A nanobody against an Anaeromyxobacter glyoxalase family protein

The surface covered by this nanobody is a patch of strands, bordered by loops and a short helical stretch, on a glyoxalase/bleomycin resistance protein/dioxygenase from Anaeromyxobacter. All structures and outcomes here are model predictions, and none has been tested in an experiment.

Target sequence: MLGNRHFTAMLPVTDVARARKFYEEKLGLHATRTLDNGDVLFQGDGGEFALYPREAPPKSDHTAMSWEVPDVRAEVKDLRARGVQFEEYPQLKTKEGVAEVGNETCAWFKDPDGNILCIHHHA

Starting nanobody: QVQLQESGGGLVQAGGSLRLSCAASGNIFSTNLVGWYRQAPGKEREFVAGIKLGDTLYADSVKGRFTISRDNAKNTVYLQMNSLKPEDTAVYYCAALRIVSMEYYWGQGTQVTVSS

Backbone model:
Amino acid sequence: MLGNRHFTAMLPVTDVARARKFYEEKLGLHATRTLDNGDVLFQGDGGEFALYPREAPPKSDHTAMSWEVPDVRAEVKDLRARGVQFEEYPQLKTKEGVAEVGNETCAWFKDPDGNILCIHHHA
Amino acid sequence: QVQLQESGGGLVQAGGSLRLSCAASGNIFSTNLVGWYRQAPGKEREFVAGIKLGDTLYADSVKGRFTISRDNAKNTVYLQMNSLKPEDTAVYYCAALRIVSMEYYWGQGTQVTVSS
Repeated sequence: MLGNRHFTAMLPVTDVARARKFYEEKLGLHATRTLDNGDVLFQGDGGEFALYPREAPPKSDHTAMSWEVPDVRAEVKDLRARGVQFEEYPQLKTKEGVAEVGNETCAWFKDPDGNILCIHHHA
Repeated sequence: QVQLQESGGGLVQAGGSLRLSCAASGNIFSTNLVGWYRQAPGKEREFVAGIKLGDTLYADSVKGRFTISRDNAKNTVYLQMNSLKPEDTAVYYCAALRIVSMEYYWGQGTQVTVSS
């Protein structure tokens, strides 16, 4: 049963070394493995993903990955200090990158390849 | 599956009014931001108005003229458009946006034409 097996989410990037620097230096993640084929694995609390090379930028216009955090505004402040630029969405009334919509607080940003990433808190 | 059906478009003279309706299937209003977008010929689709759990938002170009509302019993969202101008001429789309995932679900669109 796959329910008892370790799984890894696959995240496409056009330049693995550039993407690794973003995830390590801007987001504070730590690569746990580099595979012989060049994929770079990251392990977080309860999750794992791999950066893998793709020749073309990702075409998705939806969120590729998200983190639930206890205080979105505190995380936004820390990430902005590290040079992360947050997206502004008029349809969500973002203020300095942060949207409050119902019982969700959310903020979005992109990695260097345009993968959309989200931090959020569900009250 | 989410399905959205617009109605209420048509031809109206400048200064007039129209009310658009968007009937939705499922529990769309509890999990999504529902709103209206419009696309004029040769232009990109732009946000007009949105509503989630009573919170409303309007594009600057329509503030004070358009009102978004919903009827939970009918699972329907409305756009009341007053003081219409020729630049409001567009195909109007109802859309639902899932928060966090940023996934959009679109209706078919309804034509609004404002004559001078």

Numbering is sequential along each chain, without an antibody scheme. At the start, the binder's CDR3 loop lies against target Thr63, Trp108 and His120, while CDR2 meets target Leu92, Lys93 and Val101. Each design is built on and compared with the reference, the best design so far, and every substitution is in the binder.

What happens on changing aspartate 55 to threonine and serine 101 to alanine? The design ranks better and becomes the reference. In CDR2, Asp55 only grazes target Gly102, whereas Thr55 hydrogen-bonds to its backbone and packs against target Val101. In CDR3, Ala101 keeps the backbone hydrogen bonds to target Thr63, so these need no serine hydroxyl. Binder Asp60 also gains a salt bridge to target Lys93. Neither substitution can be credited alone.

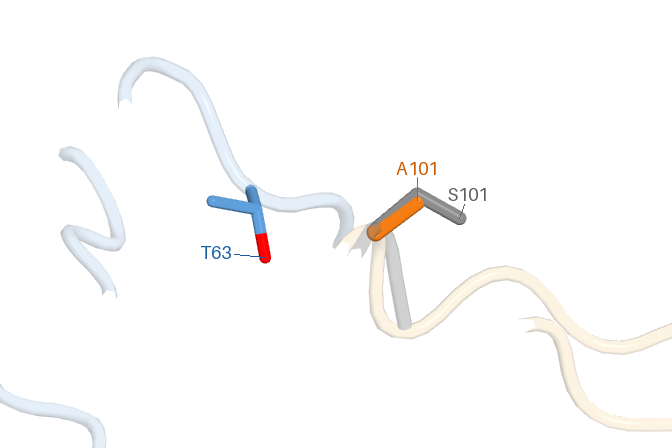
Serine 101 to alanine beside target Thr63, with the old side chain gray, the new one orange and the target blue. Here and below, any dashes link polar atoms that lie close in one sampled model; the text follows the consensus of the predictions, so the two can differ.

How do leucine 57 to valine and tyrosine 104 to glycine fare? The modelled interface deteriorates sharply. Val57 in CDR2 touches target Gly102 instead of Leu92, Lys93 and Val101, and Gly104 in CDR3 cannot make the tyrosine's hydrogen bond to target Gln91. The pose shifts, perhaps because both supports are shortened together.

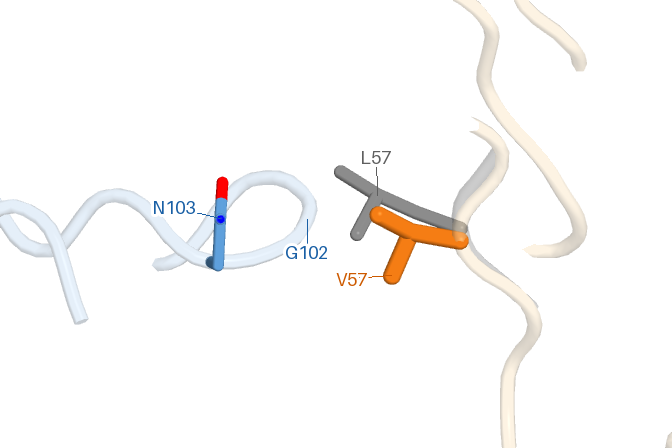
Leucine 57 to valine near target Gly102 and Asn103, with the old binder laid onto the new pose.

What about lysine 52 to tyrosine with alanine 101 to threonine? This pair ranks far worse. Thr101 preserves the backbone bonds, and Tyr52 in CDR2 adds target Gly102 to its contact with Val101. However, binder Leu53 loses target Asn103 and Thr55 loses target Val101, suggesting that the ring displaces its neighbours.

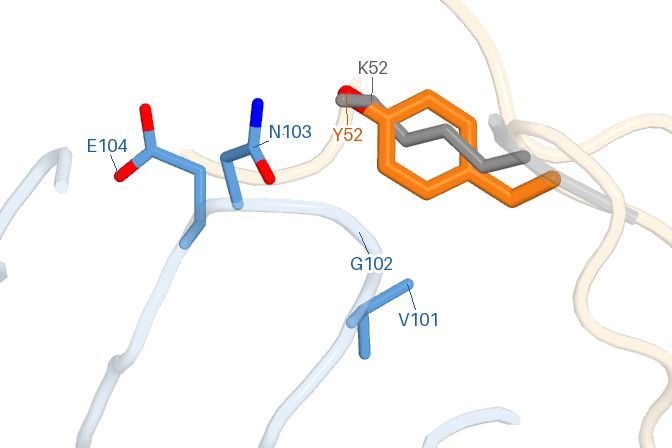
Lysine 52 to tyrosine near target Val101, Gly102, Asn103 and Glu104.

What follows from leucine 33 to asparagine and lysine 52 to serine? They are expected to reduce affinity greatly. Asn33 in CDR1 gains packing against target Leu92, but the short Ser52 hardly reaches target Val101. Binder Thr55 loses both its packing and its hydrogen bond, so the long lysine may help hold CDR2 in place.

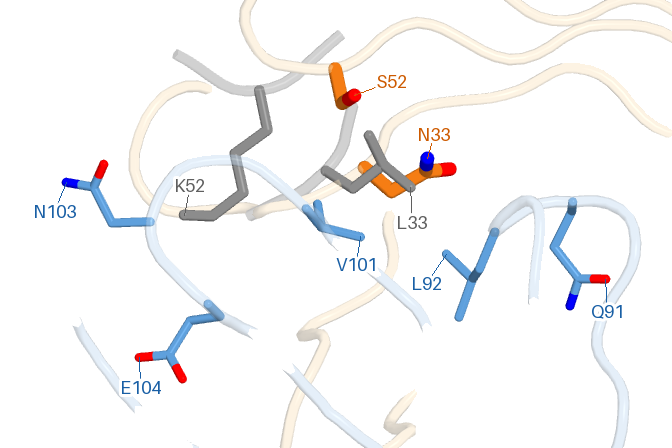
Lysine 52 to serine and leucine 33 to asparagine near target Gln91, Leu92, Val101 and Asn103.

How does alanine 101 to leucine do alongside tyrosine 104 to glycine? The design ranks worse. Leu101 rests against target His62 without the backbone bonds to Thr63, and Gly104 gives up the bond to target Gln91. The pose shifts, and new contacts, including a salt bridge from binder Glu44 to target Lys95, apparently fail to compensate.

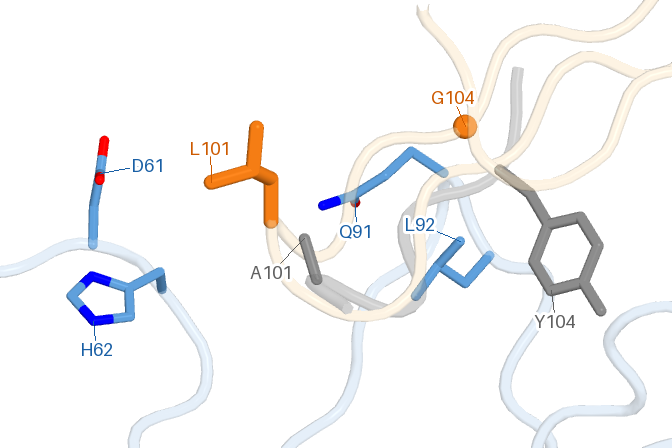
Alanine 101 to leucine and tyrosine 104 to glycine near target Asp61, His62, Gln91 and Leu92, with the old binder laid onto the new pose.

What if CDR2 takes leucine 53 to tyrosine and tyrosine 58 to asparagine? The modelled interface deteriorates. Tyr53 keeps target Gly102 but loses Asn103, and Asn58 lacks the earlier backbone hydrogen bond to target Lys93. The binder's Asp60 salt bridge and Thr55 contacts also disappear, which suggests a loosening along the whole loop.

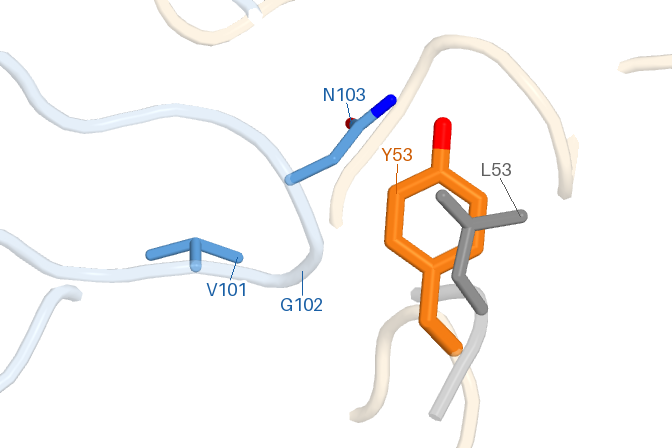
Leucine 53 to tyrosine near target Val101, Gly102 and Asn103.

Where do isoleucine 99 to leucine and valine 100 to tyrosine lead? The design ranks about the same, and the reference stays. In CDR3, Leu99 adds target Leu92, Glu104 and Cys106 to its contacts with Val101 and Trp108. Tyr100 keeps its backbone bonds and hydrogen-bonds to target Glu104, but loses the valine's packing against target Cys118. A wider contact area brings no net gain here.

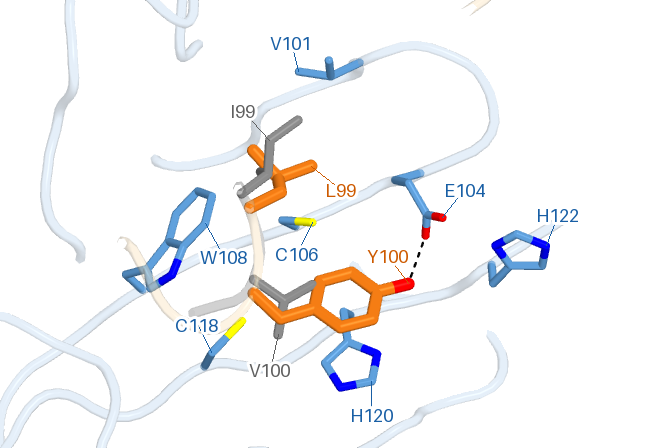
Valine 100 to tyrosine and isoleucine 99 to leucine among target Val101, Glu104, Cys106, Trp108, Cys118 and His120.

What comes of phenylalanine 29 to leucine and glycine 54 to aspartate? Together they are expected to enhance affinity, and both enter the reference. Neither position, in CDR1 and CDR2 respectively, touches the target steadily before or after, so contacts do not explain the gain.

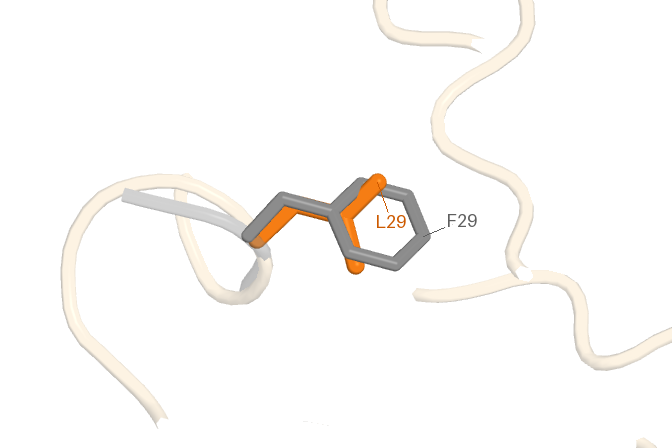
Phenylalanine 29 to leucine, with no target residue close enough to draw.

How does threonine 55 to tyrosine fare alone? It ranks worse. The tyrosine packs against target Val101 and Gly102 and bonds to the backbone of target Glu100 instead of Gly102. Binder Leu53 loses target Gly102 and Asn103, so the ring probably keeps this loop from sitting closely.

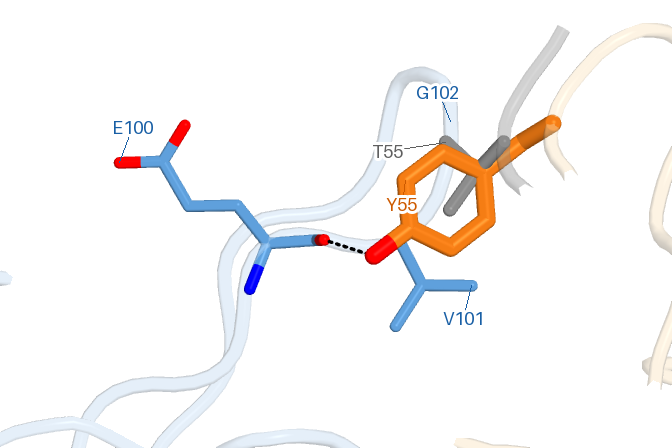
Threonine 55 to tyrosine near target Glu100, Val101 and Gly102.

What about leucine 57 to isoleucine with isoleucine 99 to tyrosine? A large reduction in affinity is expected. Ile57 still packs against target Lys93. Tyr99 reaches more residues and bonds to the backbone of target Val101, but leaves target Trp108. Binder Lys52 and Leu53 lose their contacts with target Asn103, possibly because the ring is too bulky for this site.

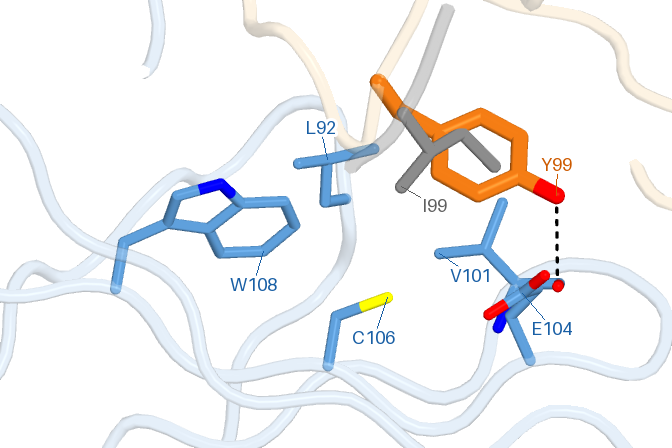
Isoleucine 99 to tyrosine among target Leu92, Val101, Glu104, Cys106 and Trp108.

What does isoleucine 99 to leucine do by itself? The modelled interface improves, and this becomes the reference. Leu99 retains target Val101 and Trp108, adds packing against target Leu92 and Glu104, and gains a backbone hydrogen bond to Trp108. Leucine branches farther from the backbone than isoleucine, which plausibly suits this largely hydrophobic site. In the earlier pairing, Tyr100 may have cancelled the benefit.

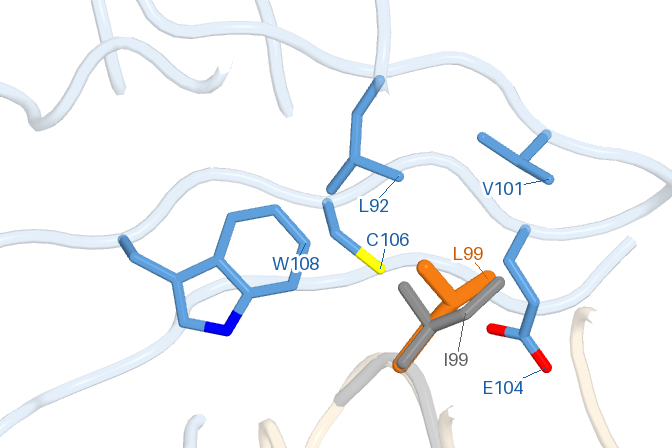
Isoleucine 99 to leucine among target Leu92, Val101, Glu104, Cys106 and Trp108.

How do tyrosine 58 to leucine and leucine 97 to phenylalanine compare? The ranking is essentially unchanged, and neither is kept. Leu58 preserves the backbone bond to target Lys93. Phe97 in CDR3 turns a glancing contact with target Leu92 into packing, but binder Leu99 loses that residue and Val100 loses its bond to target Trp108. The gains and losses seem to balance.

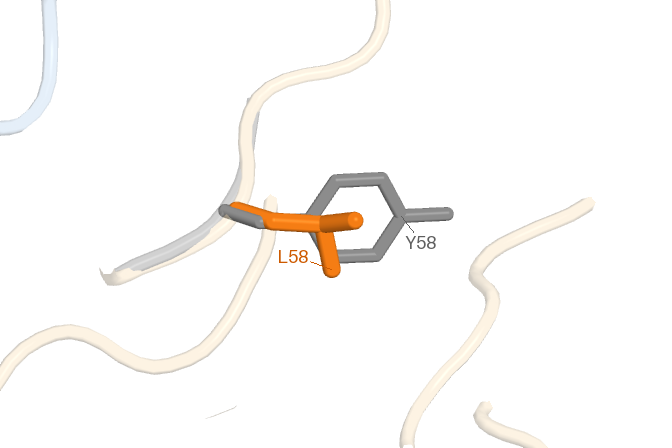
Tyrosine 58 to leucine, with no target residue near enough to show.

What results from threonine 55 to aspartate and alanine 101 to proline? The design ranks far worse. Asp55 keeps the bond to target Gly102 but no longer packs against Val101. Pro101 touches target Thr63 without the backbone bonds, consistent with proline having no amide hydrogen to donate. Binder Tyr58 and Asp60 also release target Lys93.

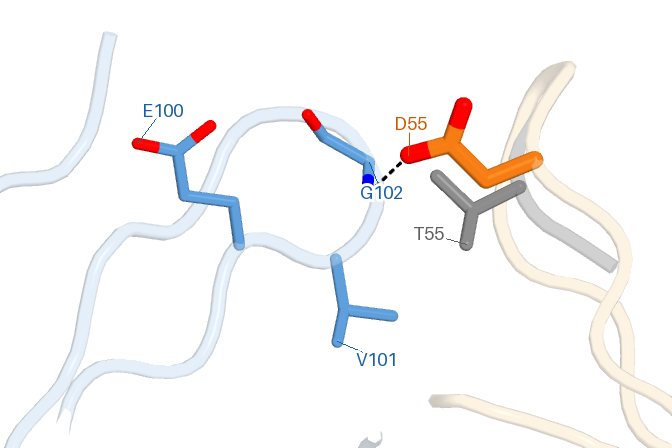
Threonine 55 to aspartate near target Glu100, Val101 and Gly102.

What happens with leucine 53 to isoleucine and leucine 99 to isoleucine? These are expected to reduce affinity. Ile53 keeps target Gly102 and Asn103, while Ile99 loses target Leu92, Glu104 and the backbone bond to Trp108. Position 99 is the likelier cause, since this reverses a substitution that helps on its own.

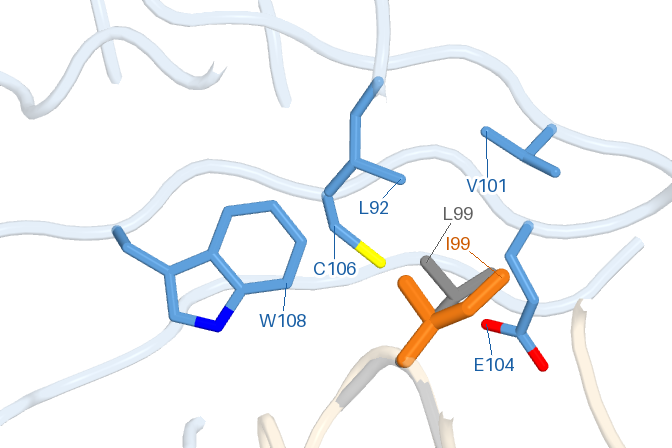
Leucine 99 to isoleucine among target Leu92, Val101, Glu104, Cys106 and Trp108.

What is the effect of valine 100 to leucine? The modelled interface deteriorates. Leu100 keeps its backbone bonds and its packing against target His120, but loses target Cys118. The hydrogen bonds from binder Leu99 to target Trp108 and from Lys52 to target Asn103 also go. The compact valine appears to fit these strands better.

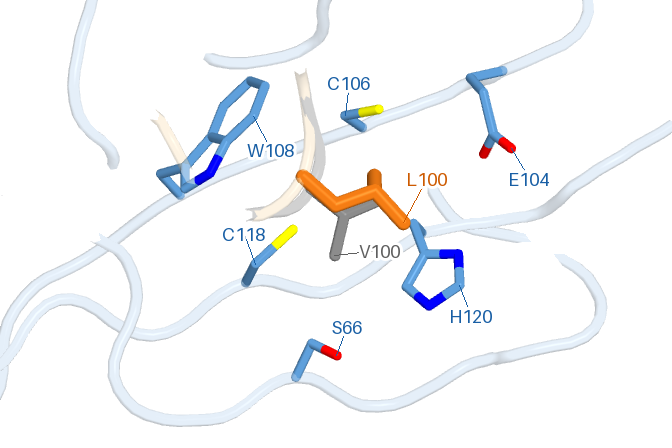
Valine 100 to leucine near target Trp108, Cys118 and His120.

And threonine 55 to phenylalanine together with valine 100 to leucine? This design ranks far worse. Leu100 again loses target Cys118. Phe55 packs against target Val101 and Gly102 but has no hydroxyl to bond with the Gly102 backbone. The drop exceeds that from Leu100 alone, suggesting that the phenylalanine adds its own cost.

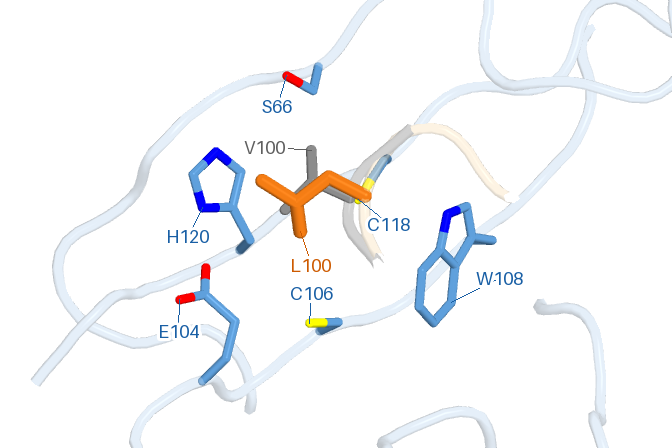
Valine 100 to leucine near target Cys106, Trp108, Cys118 and His120.

How do leucine 57 to phenylalanine and tyrosine 104 to arginine turn out? Affinity is expected to fall. Phe57 adds target Leu92 to its contacts with Lys93 and Val101, but Arg104 only brushes target Gln91. Losing the tyrosine's hydrogen bond there may outweigh the extra packing.

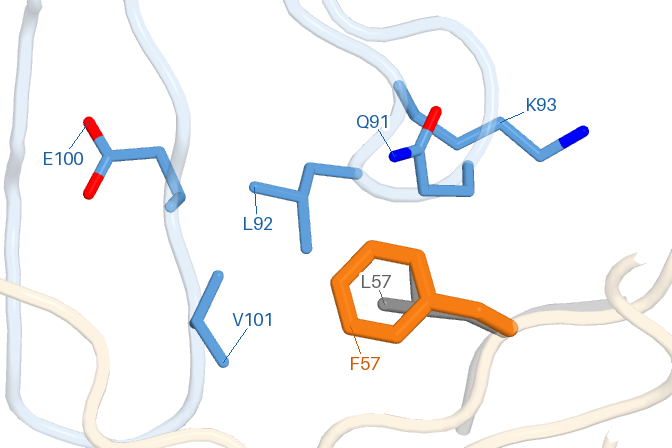
Leucine 57 to phenylalanine near target Leu92, Lys93 and Val101.

What about leucine 53 to phenylalanine with alanine 101 to arginine? The pair ranks worse. Phe53 still packs against target Gly102 and Asn103, and Arg101 retains the backbone bonds to target Thr63. The contacts offer no clear reason for the decline.

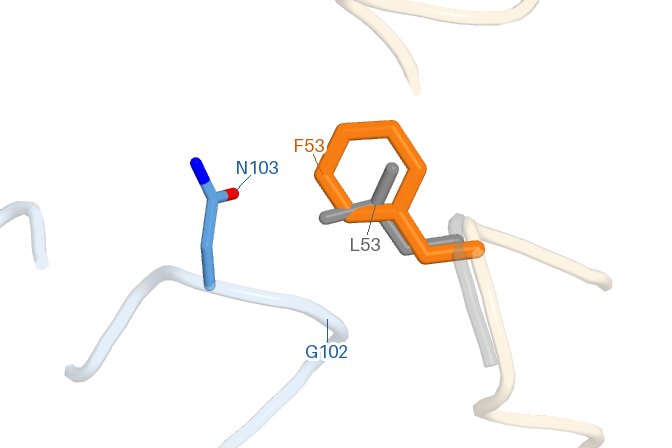
Leucine 53 to phenylalanine beside target Gly102 and Asn103.

The best design overall combines phenylalanine 29 to leucine, glycine 54 to aspartate, aspartate 55 to threonine, isoleucine 99 to leucine and serine 101 to alanine. It ranks far better than the start, and its interface is predicted with confidence.

Final nanobody: QVQLQESGGGLVQAGGSLRLSCAASGNILSTNLVGWYRQAPGKEREFVAGIKLDTTLYADSVKGRFTISRDNAKNTVYLQMNSLKPEDTAVYYCAALRLVAMEYYWGQGTQVTVSS

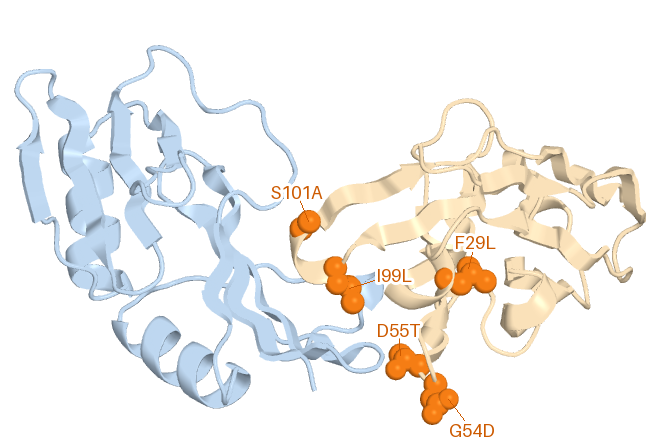
The whole final complex, with the target pale blue, the binder pale orange and side chains that differ from the start as orange spheres.

What does this target want from a binder? The predictions favor a CDR3 whose backbone hydrogen-bonds to target Thr63 and Trp108. On the binder, they favor leucine at 99 between target Leu92, Val101 and Trp108, compact valine at 100 against target Cys118 and His120, and a small residue such as alanine at 101. Binder Met102 covers target Tyr89 and Trp108, while Phe47 and Tyr104 hold target Gln91.

In CDR2, the predictions favor long Lys52, aliphatic Leu53 and small, hydroxyl-bearing Thr55 around target Val101, Gly102 and Asn103. Binder Leu57, the backbone at 58 and acidic Asp60 secure target Lys93. The predictions argue against rings at 55 and leucine at 100 and, on the evidence of paired substitutions only, against rings at 52, 53 or 99, proline at 101 and replacing Tyr104. Extra contacts from a bulkier side chain often come at the expense of its neighbours.